# A Nanobody Along the Strand of a UPF0033 Domain

An aspartate lies on an exposed strand of the target, a UPF0033 domain-containing protein from Betaproteobacteria, offering both its backbone and its acidic side chain to a partner. The binder is a nanobody that lays its third complementarity-determining region (CDR3) along this strand and reaches across to a neighbouring helix.

The target sequence: MSEPHSDETLDVIGLNCPMPILRAKKALAAMEAGKILKVLATDKNAPDDFAAFCRQTGHQLLQVHNGEDGVMQMWVKHR

The starting nanobody: QVQLQESGGGLVQAGGSLRLSCAASERLDSNYSVGWFRQAPGREREFLAQISWGTGRKYYAESVKDRTTISRDNAKNTVYLEMNNLNADDTGIYFCAAILYGFIGKESRFAYWGQGTQVTVSS

The two are predicted to dock like this:
Amino acid sequence: MSEPHSDETLDVIGLNCPMPILRAKKALAAMEAGKILKVLATDKNAPDDFAAFCRQTGHQLLQVHNGEDGVMQMWVKHR
Amino acid sequence: QVQLQESGGGLVQAGGSLRLSCAASERLDSNYSVGWFRQAPGREREFLAQISWGTGRKYYAESVKDRTTISRDNAKNTVYLEMNNLNADDTGIYFCAAILYGFIGKESRFAYWGQGTQVTVSS
């Protein structure tokens, strides 16, 4: 099945708070406005942390998908 | 600064296999991933596969995942690419490259590149 569009993918599997956010912030800073970053994470706090991060920065958390393998997928659109 | 050297290219018969090696000039830390790209004449460079040095996690381009294996040997500081069932479209220059901080498959994010090794598939 196809997944939502993404322009770049960031692997932060195995990293725990605050590292997923710090890596995503760095990745988004290197991307153009309107581009979409797909983030792969295993920290159970990541969806909540990314929601808060997006509210604080103006980025958009478009979708969260929780995989059966324990890998969460998050699509973040750069403001 | 990491330097990368590819080896193992050459002439291969259609239907055959290749095994390429990428030796790094120094020990890679867990933040690196090493990937393989190829460039056919007149085409843009195409991502094939990458492997995370820290976790061993592998990612493959959909177009080649059924016949491609990436692996690493940490003791030799070397990454390998195996590809089976070759055809003429697999002819090109194969590059290894290194990337930091978790990006997957995006050519512009790879910071260190080898010089490339030619693979030619005869029909």

All structures and binding outcomes here are computed, and none has been checked by experiment. Residues are numbered sequentially along each chain, without an antibody numbering scheme. Every swap is in the nanobody, and each mutant is compared with its parent, the best design up to that point.

## The flanking loops, CDR1 and CDR2

The first mutant combines N31->D and Y59->F. In CDR1, N31 hydrogen-bonds to target R23. In CDR2, Y59 hydrogen-bonds to the strand aspartate, target D11, and rests against both it and target L40. Relative to the parent, the predicted affinity is lowered.

No reliable bound structure emerges. Phenylalanine lacks the hydroxyl that bonds to the aspartate, which is a plausible cost, but the effects of the two swaps cannot be separated.

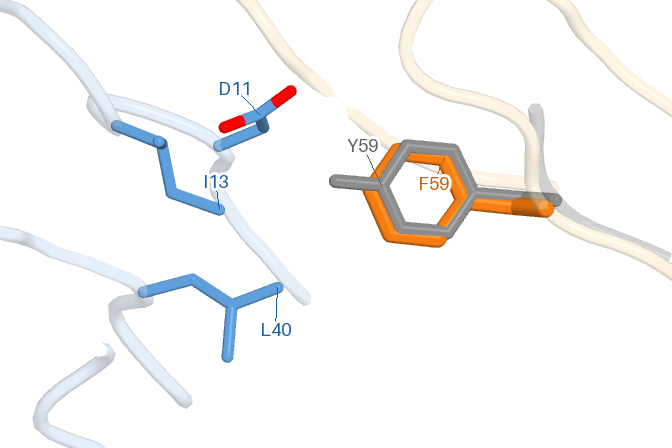
Y59->F beside target D11, I13 and L40, with the old side chain in gray, the new one in orange and the target's residues in blue. These views use one predicted model apiece and draw its polar contacts as dashes; a bond that most other predictions lack is treated as absent in the text.

## CDR3 between strand and helix

The swaps F103->L and R109->I alter two CDR3 residues that span strand and helix. F103 lies against target E8 and A27, while R109 forms a salt bridge with E8, touches target A30 and hydrogen-bonds to its backbone. The binding prediction is a loss.

The mutant cannot be placed with confidence. Isoleucine can reproduce none of arginine's polar bonds, and leucine offers less surface than a ring, so either swap could be responsible.

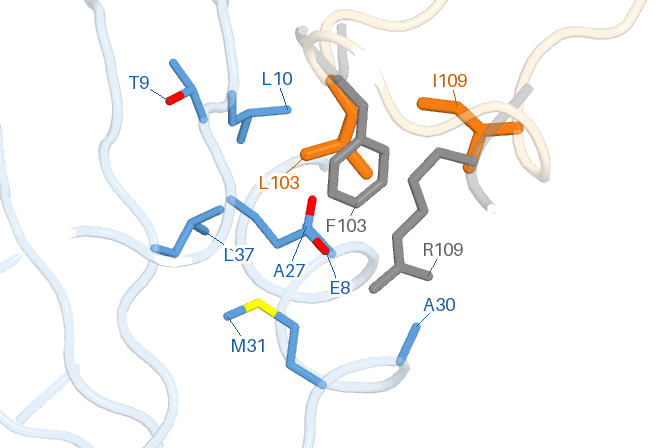
F103->L and R109->I among target residues including E8, L10, A27 and A30.

R109->H changes only the arginine that links target E8 and A30. In the model, this swap appears to compromise binding.

Its new contacts are uncertain. Histidine is shorter than arginine and mostly uncharged at neutral pH, so the position probably depends on reach, positive charge or both.

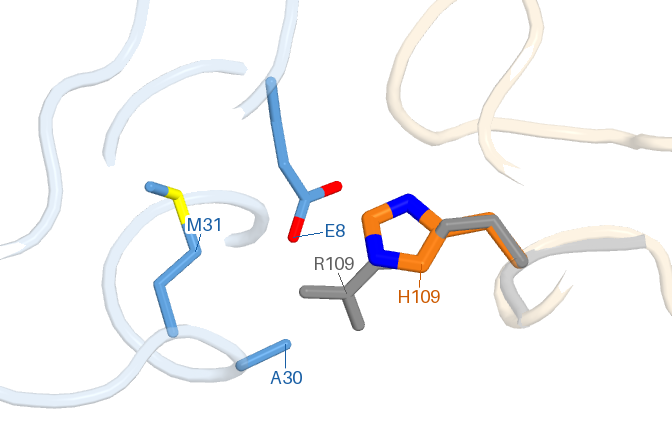
R109->H laid onto the parent's pose, near target E8, A30 and M31.

## The paired backbones

I104->K replaces a CDR3 residue whose backbone hydrogen-bonds to that of target T9 and whose side chain covers target T9 and D11. Set against the parent, the mutant is predicted to bind far worse.

No dependable pose results. Lysine might seem a natural partner for the nearby aspartate, but isoleucine is hydrophobic and branched at its β-carbon, a shape that favors an extended backbone. A flexible, charged chain may support the pairing poorly.

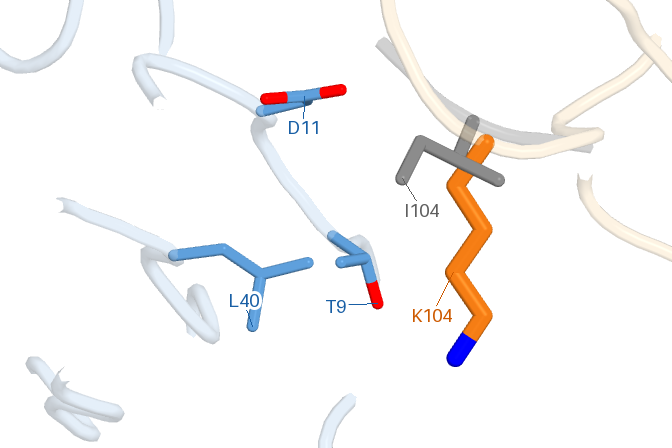
I104->K superimposed on the parent's pose, with target T9, D11 and L40.

Consider K58->P together with I104->V. K58, in CDR2, has no lasting contact with the target, whereas I104 pairs with target T9 and leans on T9 and D11. The predicted affinity is raised greatly, and this mutant becomes the parent.

V104 keeps the backbone bond and the packing at T9 but no longer touches D11, and P58 makes no steady contact. R109 moves its hydrogen bond from the backbone of target A30 to that of A27. Valine preserves β-branching with less bulk, and proline may stiffen the segment beside Y59, but neither can be credited alone.

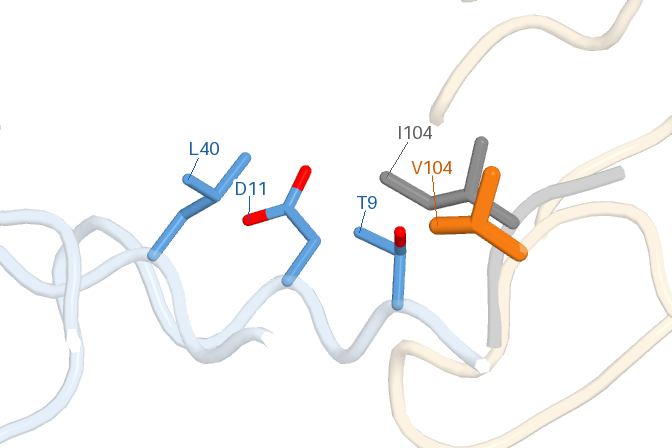
I104->V next to target T9, D11 and L40.

## The helix-facing side of CDR3

F103->Y adds a hydroxyl to a ring that, in this parent, contacts target L10, K26 and A27. The computed result is a gain in binding, and Y103 is carried forward.

The tyrosine stays against L10 and A27 and gives up the contact with K26. No new hydrogen bond appears, so the contacts do not explain the improvement.

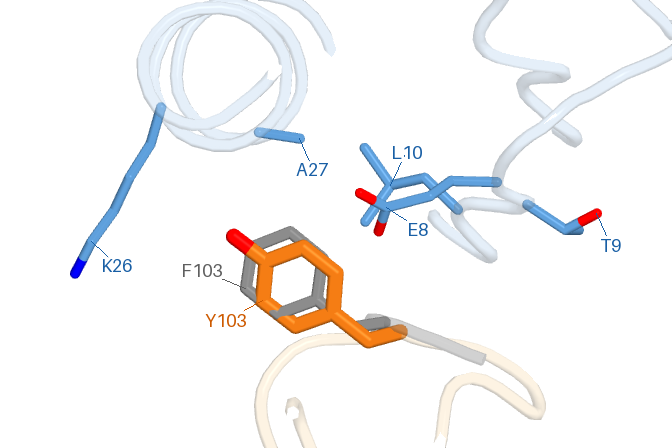
F103->Y with target E8, T9, L10, K26 and A27.

The next mutant pairs Y103->F, at the ring resting on target L10 and A27, with R109->G, at the salt bridge to target E8. In the prediction, the pair appears to compromise binding severely.

The model finds no convincing pose. The first swap undoes a favorable change, and glycine probably adds to the cost by removing the charge and loosening the loop.

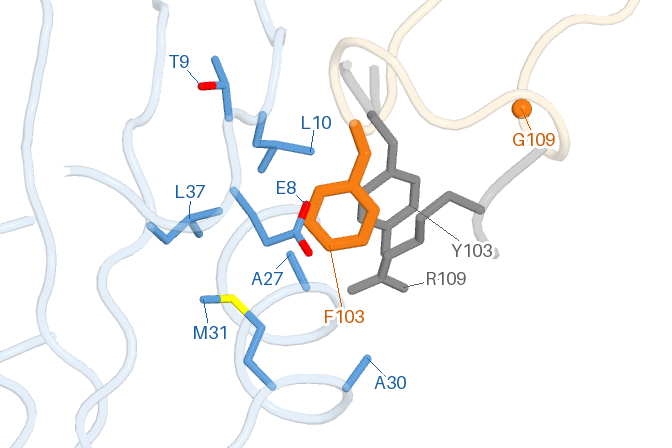
Y103->F and R109->G near target E8, L10, A27 and A30.

## The borders of the site

Y59->R replaces the CDR2 tyrosine that bonds to target D11 and covers target L40, while Y101->F alters a CDR3 ring now lying against target R23. Compared with the parent, predicted binding is far worse.

The bound arrangement is unresolved. Arginine could in principle pair with the aspartate, but it may be a poor substitute for a ring on L40. It is the more drastic swap, although Y101->F may contribute.

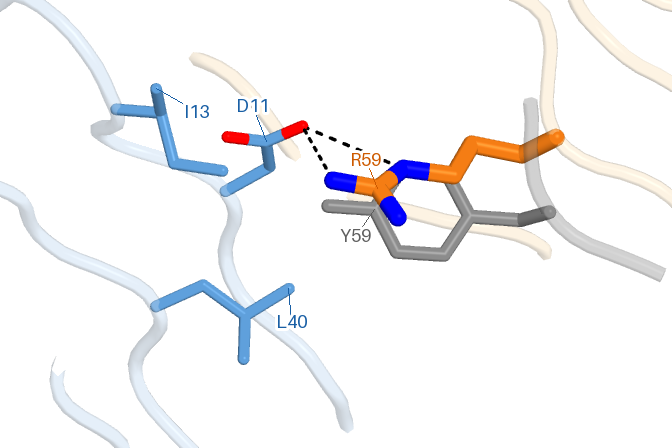
Y59->R beside target D11, I13 and L40.

Now take Y101->D alone, which exchanges the ring on target R23 for a short acid. The predicted affinity is neither appreciably raised nor lowered, and the parent keeps Y101.

D101 still touches R23 and adds a salt bridge to target K26. An acid suits this basic face of the helix, but the attraction may only offset the lost ring surface and the cost of stripping water from the charges.

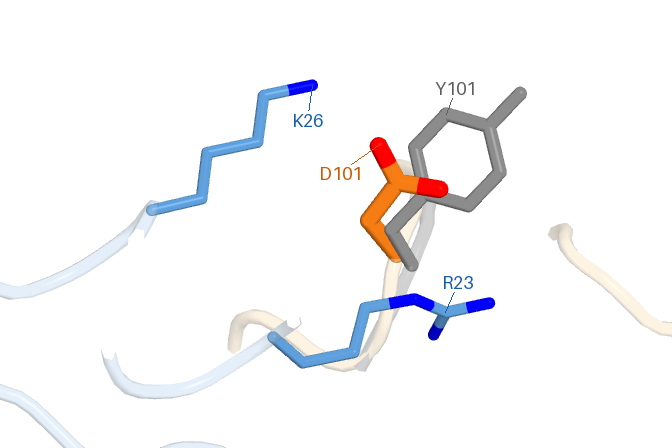
Y101->D facing target R23 and K26.

N31->T and I99->T change a CDR1 residue that by now only grazes target R23 and a CDR3 residue with no persistent target contact. The binding prediction is a gain, and both threonines enter the parent.

T31 likewise just brushes R23, and T99 gains no steady partner. The contacts offer no explanation; an effect on loop shape from either swap is possible.

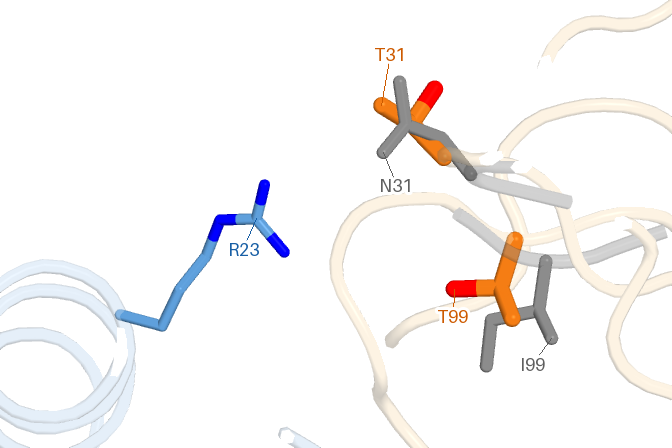
N31->T and I99->T, shown with target R23.

## Along the target strand

V104->S and R109->S place serine at two CDR3 positions. V104 pairs with and rests on target T9, while R109 bridges to target E8 and bonds to the backbone of target A27. As modelled, the swaps appear to weaken binding greatly.

No trustworthy complex is obtained. Serine can still make backbone bonds, but it has neither valine's branched, nonpolar surface nor arginine's charge and length, so both sites may suffer.

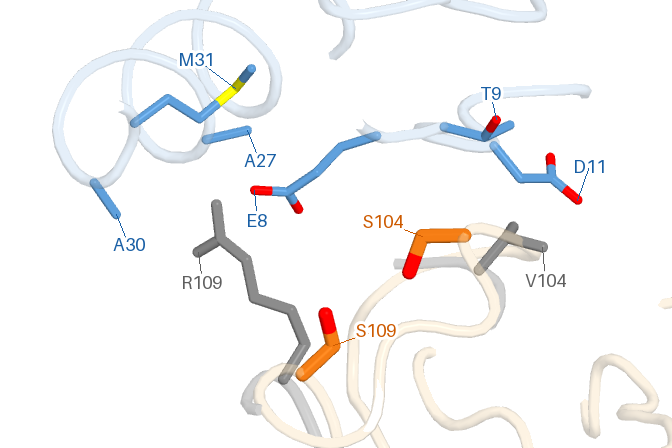
V104->S and R109->S laid onto the parent's pose, near target E8, T9, D11 and A27.

G102->H puts a side chain on the CDR3 glycine whose backbone hydrogen-bonds to that of target D11. Against the parent, the mutant is computed to bind far worse.

H102 keeps the backbone bond and even adds packing against D11, but the nanobody's K106 loses the salt bridge it makes to target E8 in the parent. Accommodating a side chain here may strain the loop and disturb contacts farther along it.

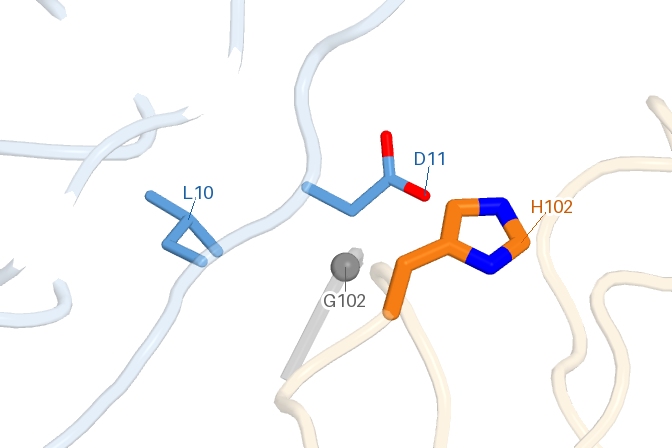
G102->H against target L10 and D11.

Consider next Y101->M with G102->D, changing the ring on target R23 and the glycine paired with target D11. The expected affinity is lowered sharply.

The new contacts cannot be assigned. Since position 101 tolerates aspartate and position 102 fares badly with histidine, the glycine swap is the likelier cause, especially as it would bring one acid close to another.

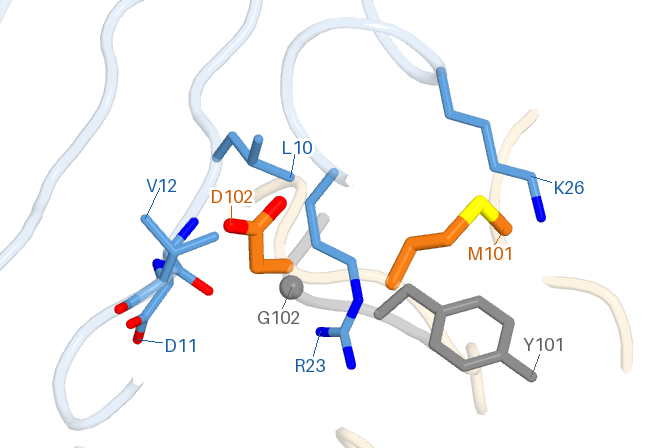
Y101->M and G102->D overlaid on the parent's pose, with target L10, D11, V12, R23 and K26.

G102->N and V104->H alter the residues whose backbones pair with target D11 and T9, respectively. The prediction is a large loss of binding.

The backbone bonds survive, both new side chains touch and hydrogen-bond to D11, and Y101 gains a contact with target K26. However, Y59 loses its bond to D11 and its packing on D11 and target L40. The newcomers seem to displace the tyrosine, showing how added hydrogen bonds can come at the expense of an existing arrangement.

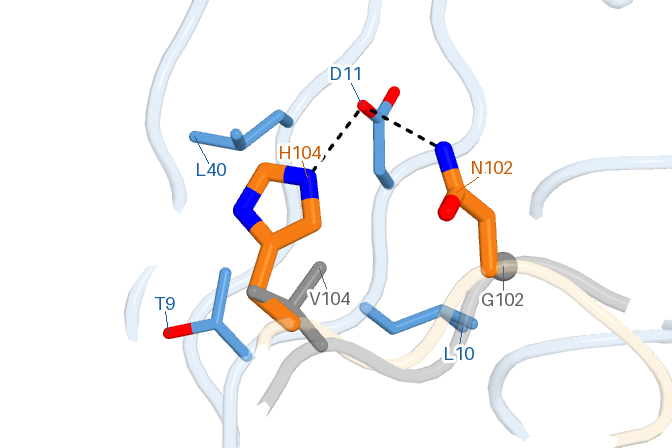
G102->N and V104->H around target T9, L10, D11 and L40.

Y59->N and Y101->S exchange two rings for small polar groups. Y59 engages target D11 and L40, and Y101 lies on target R23. By computation, the pair appears to compromise binding heavily.

No clear binding mode emerges. Asparagine is probably too short to reach the aspartate and cover the leucine as tyrosine does, though the serine may share the blame.

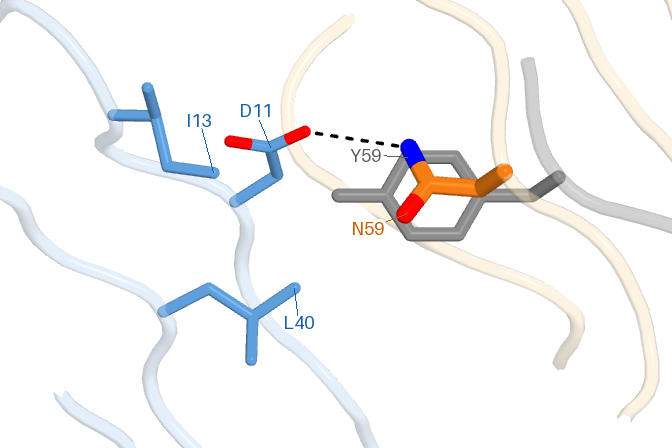
Y59->N near target D11, I13 and L40.

K106->P replaces the CDR3 lysine that lies against target E8 and forms a salt bridge with it. Beside the parent, the mutant is far worse in predicted binding.

P106 still touches E8 but cannot pair with its charge, and proline may also distort the loop. A new salt bridge between the nanobody's R57 and target D69 evidently does not compensate.

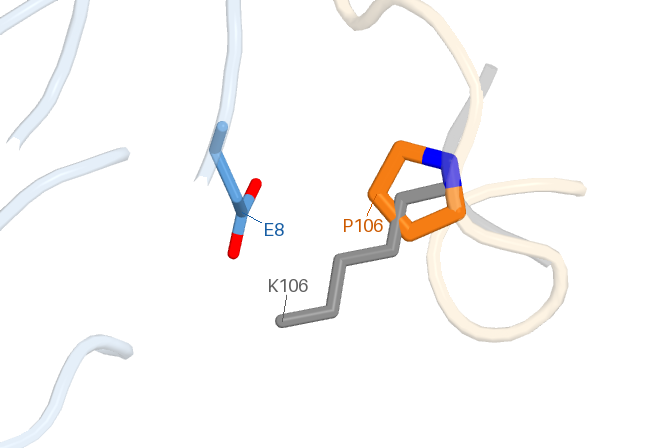
K106->P beside target E8.

## The middle of CDR3

Take Y101->Q with V104->S, at the ring touching target R23 and the valine paired with target T9. Relative to the parent, the modelled affinity is much lower.

The pose is too uncertain to read. Both mutants containing S104 fare badly, which fits a need for a branched hydrophobic residue, although neither tests serine alone.

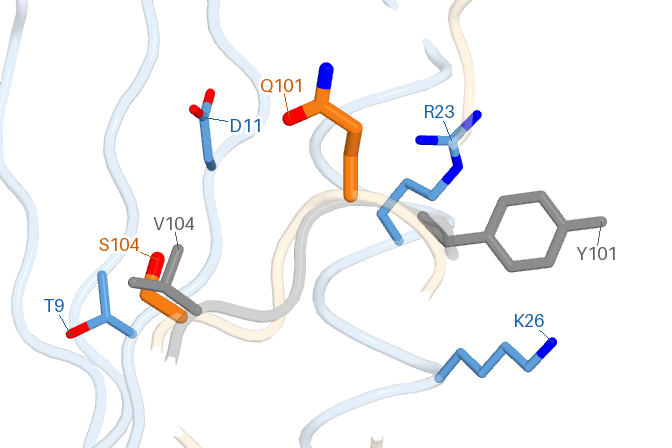
Y101->Q and V104->S placed on the parent's pose, with target T9, D11, R23 and K26.

Y103->L substitutes an aliphatic side chain for the ring against target L10 and A27. The computed outcome is a large loss of binding.

L103 retains the contact with L10 on the strand but loses A27 on the helix. Phenylalanine and tyrosine each reach both, suggesting that the position needs the span of a ring as well as hydrophobicity.

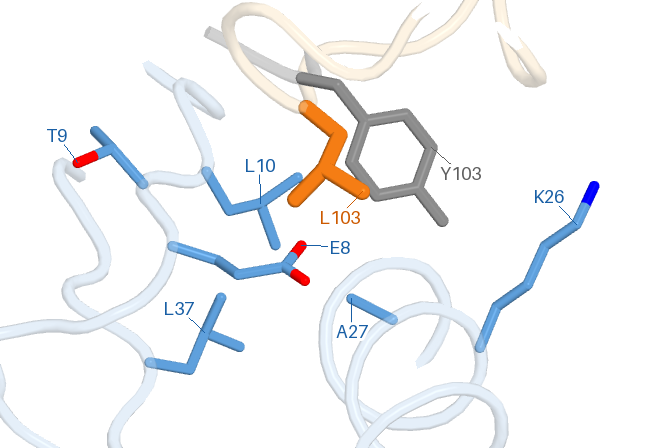
Y103->L among target residues including L10, K26 and A27.

## The whole interface

The best design carries N31->T, K58->P, I99->T, F103->Y and I104->V. It is predicted to bind far better than the starting nanobody, and its interface is modelled with confidence.

Its sequence: QVQLQESGGGLVQAGGSLRLSCAASERLDSTYSVGWFRQAPGREREFLAQISWGTGRPYYAESVKDRTTISRDNAKNTVYLEMNNLNADDTGIYFCAATLYGYVGKESRFAYWGQGTQVTVSS

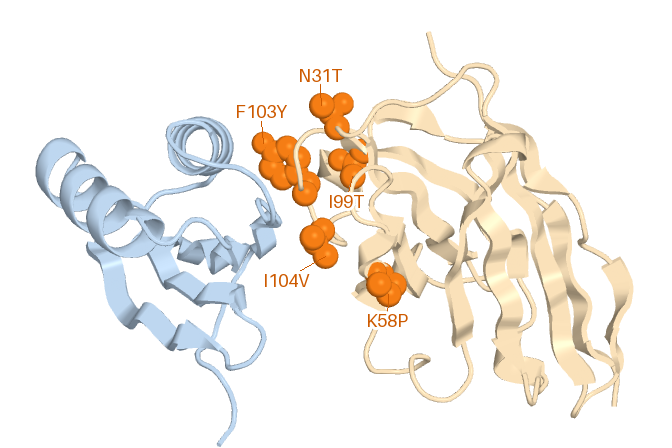
The final complex, with the target in pale blue, the nanobody in pale orange and the side chains that differ from the start as orange spheres.

The predictions favor a binder that pairs its backbone with the target strand, using glycine at 102 opposite target D11 and a compact, β-branched hydrophobic residue such as valine at 104 opposite target T9. They favor an aromatic ring at 103, preferably tyrosine, spanning target L10 and A27, and long, positive side chains at 106 and 109 around target E8. In CDR2, R57 rests on target I13, and tyrosine at 59 suits target D11 and L40, although Y59 is never swapped alone.

Position 101 is more permissive, accepting either tyrosine or aspartate against the basic helix. P58, T31 and T99 accompany predicted gains, but their individual roles are unresolved. The predictions argue against adding a side chain at 102, placing a polar or charged residue at 104, removing the ring at 103, crowding Y59 away from the strand, or giving up either positive charge beside target E8.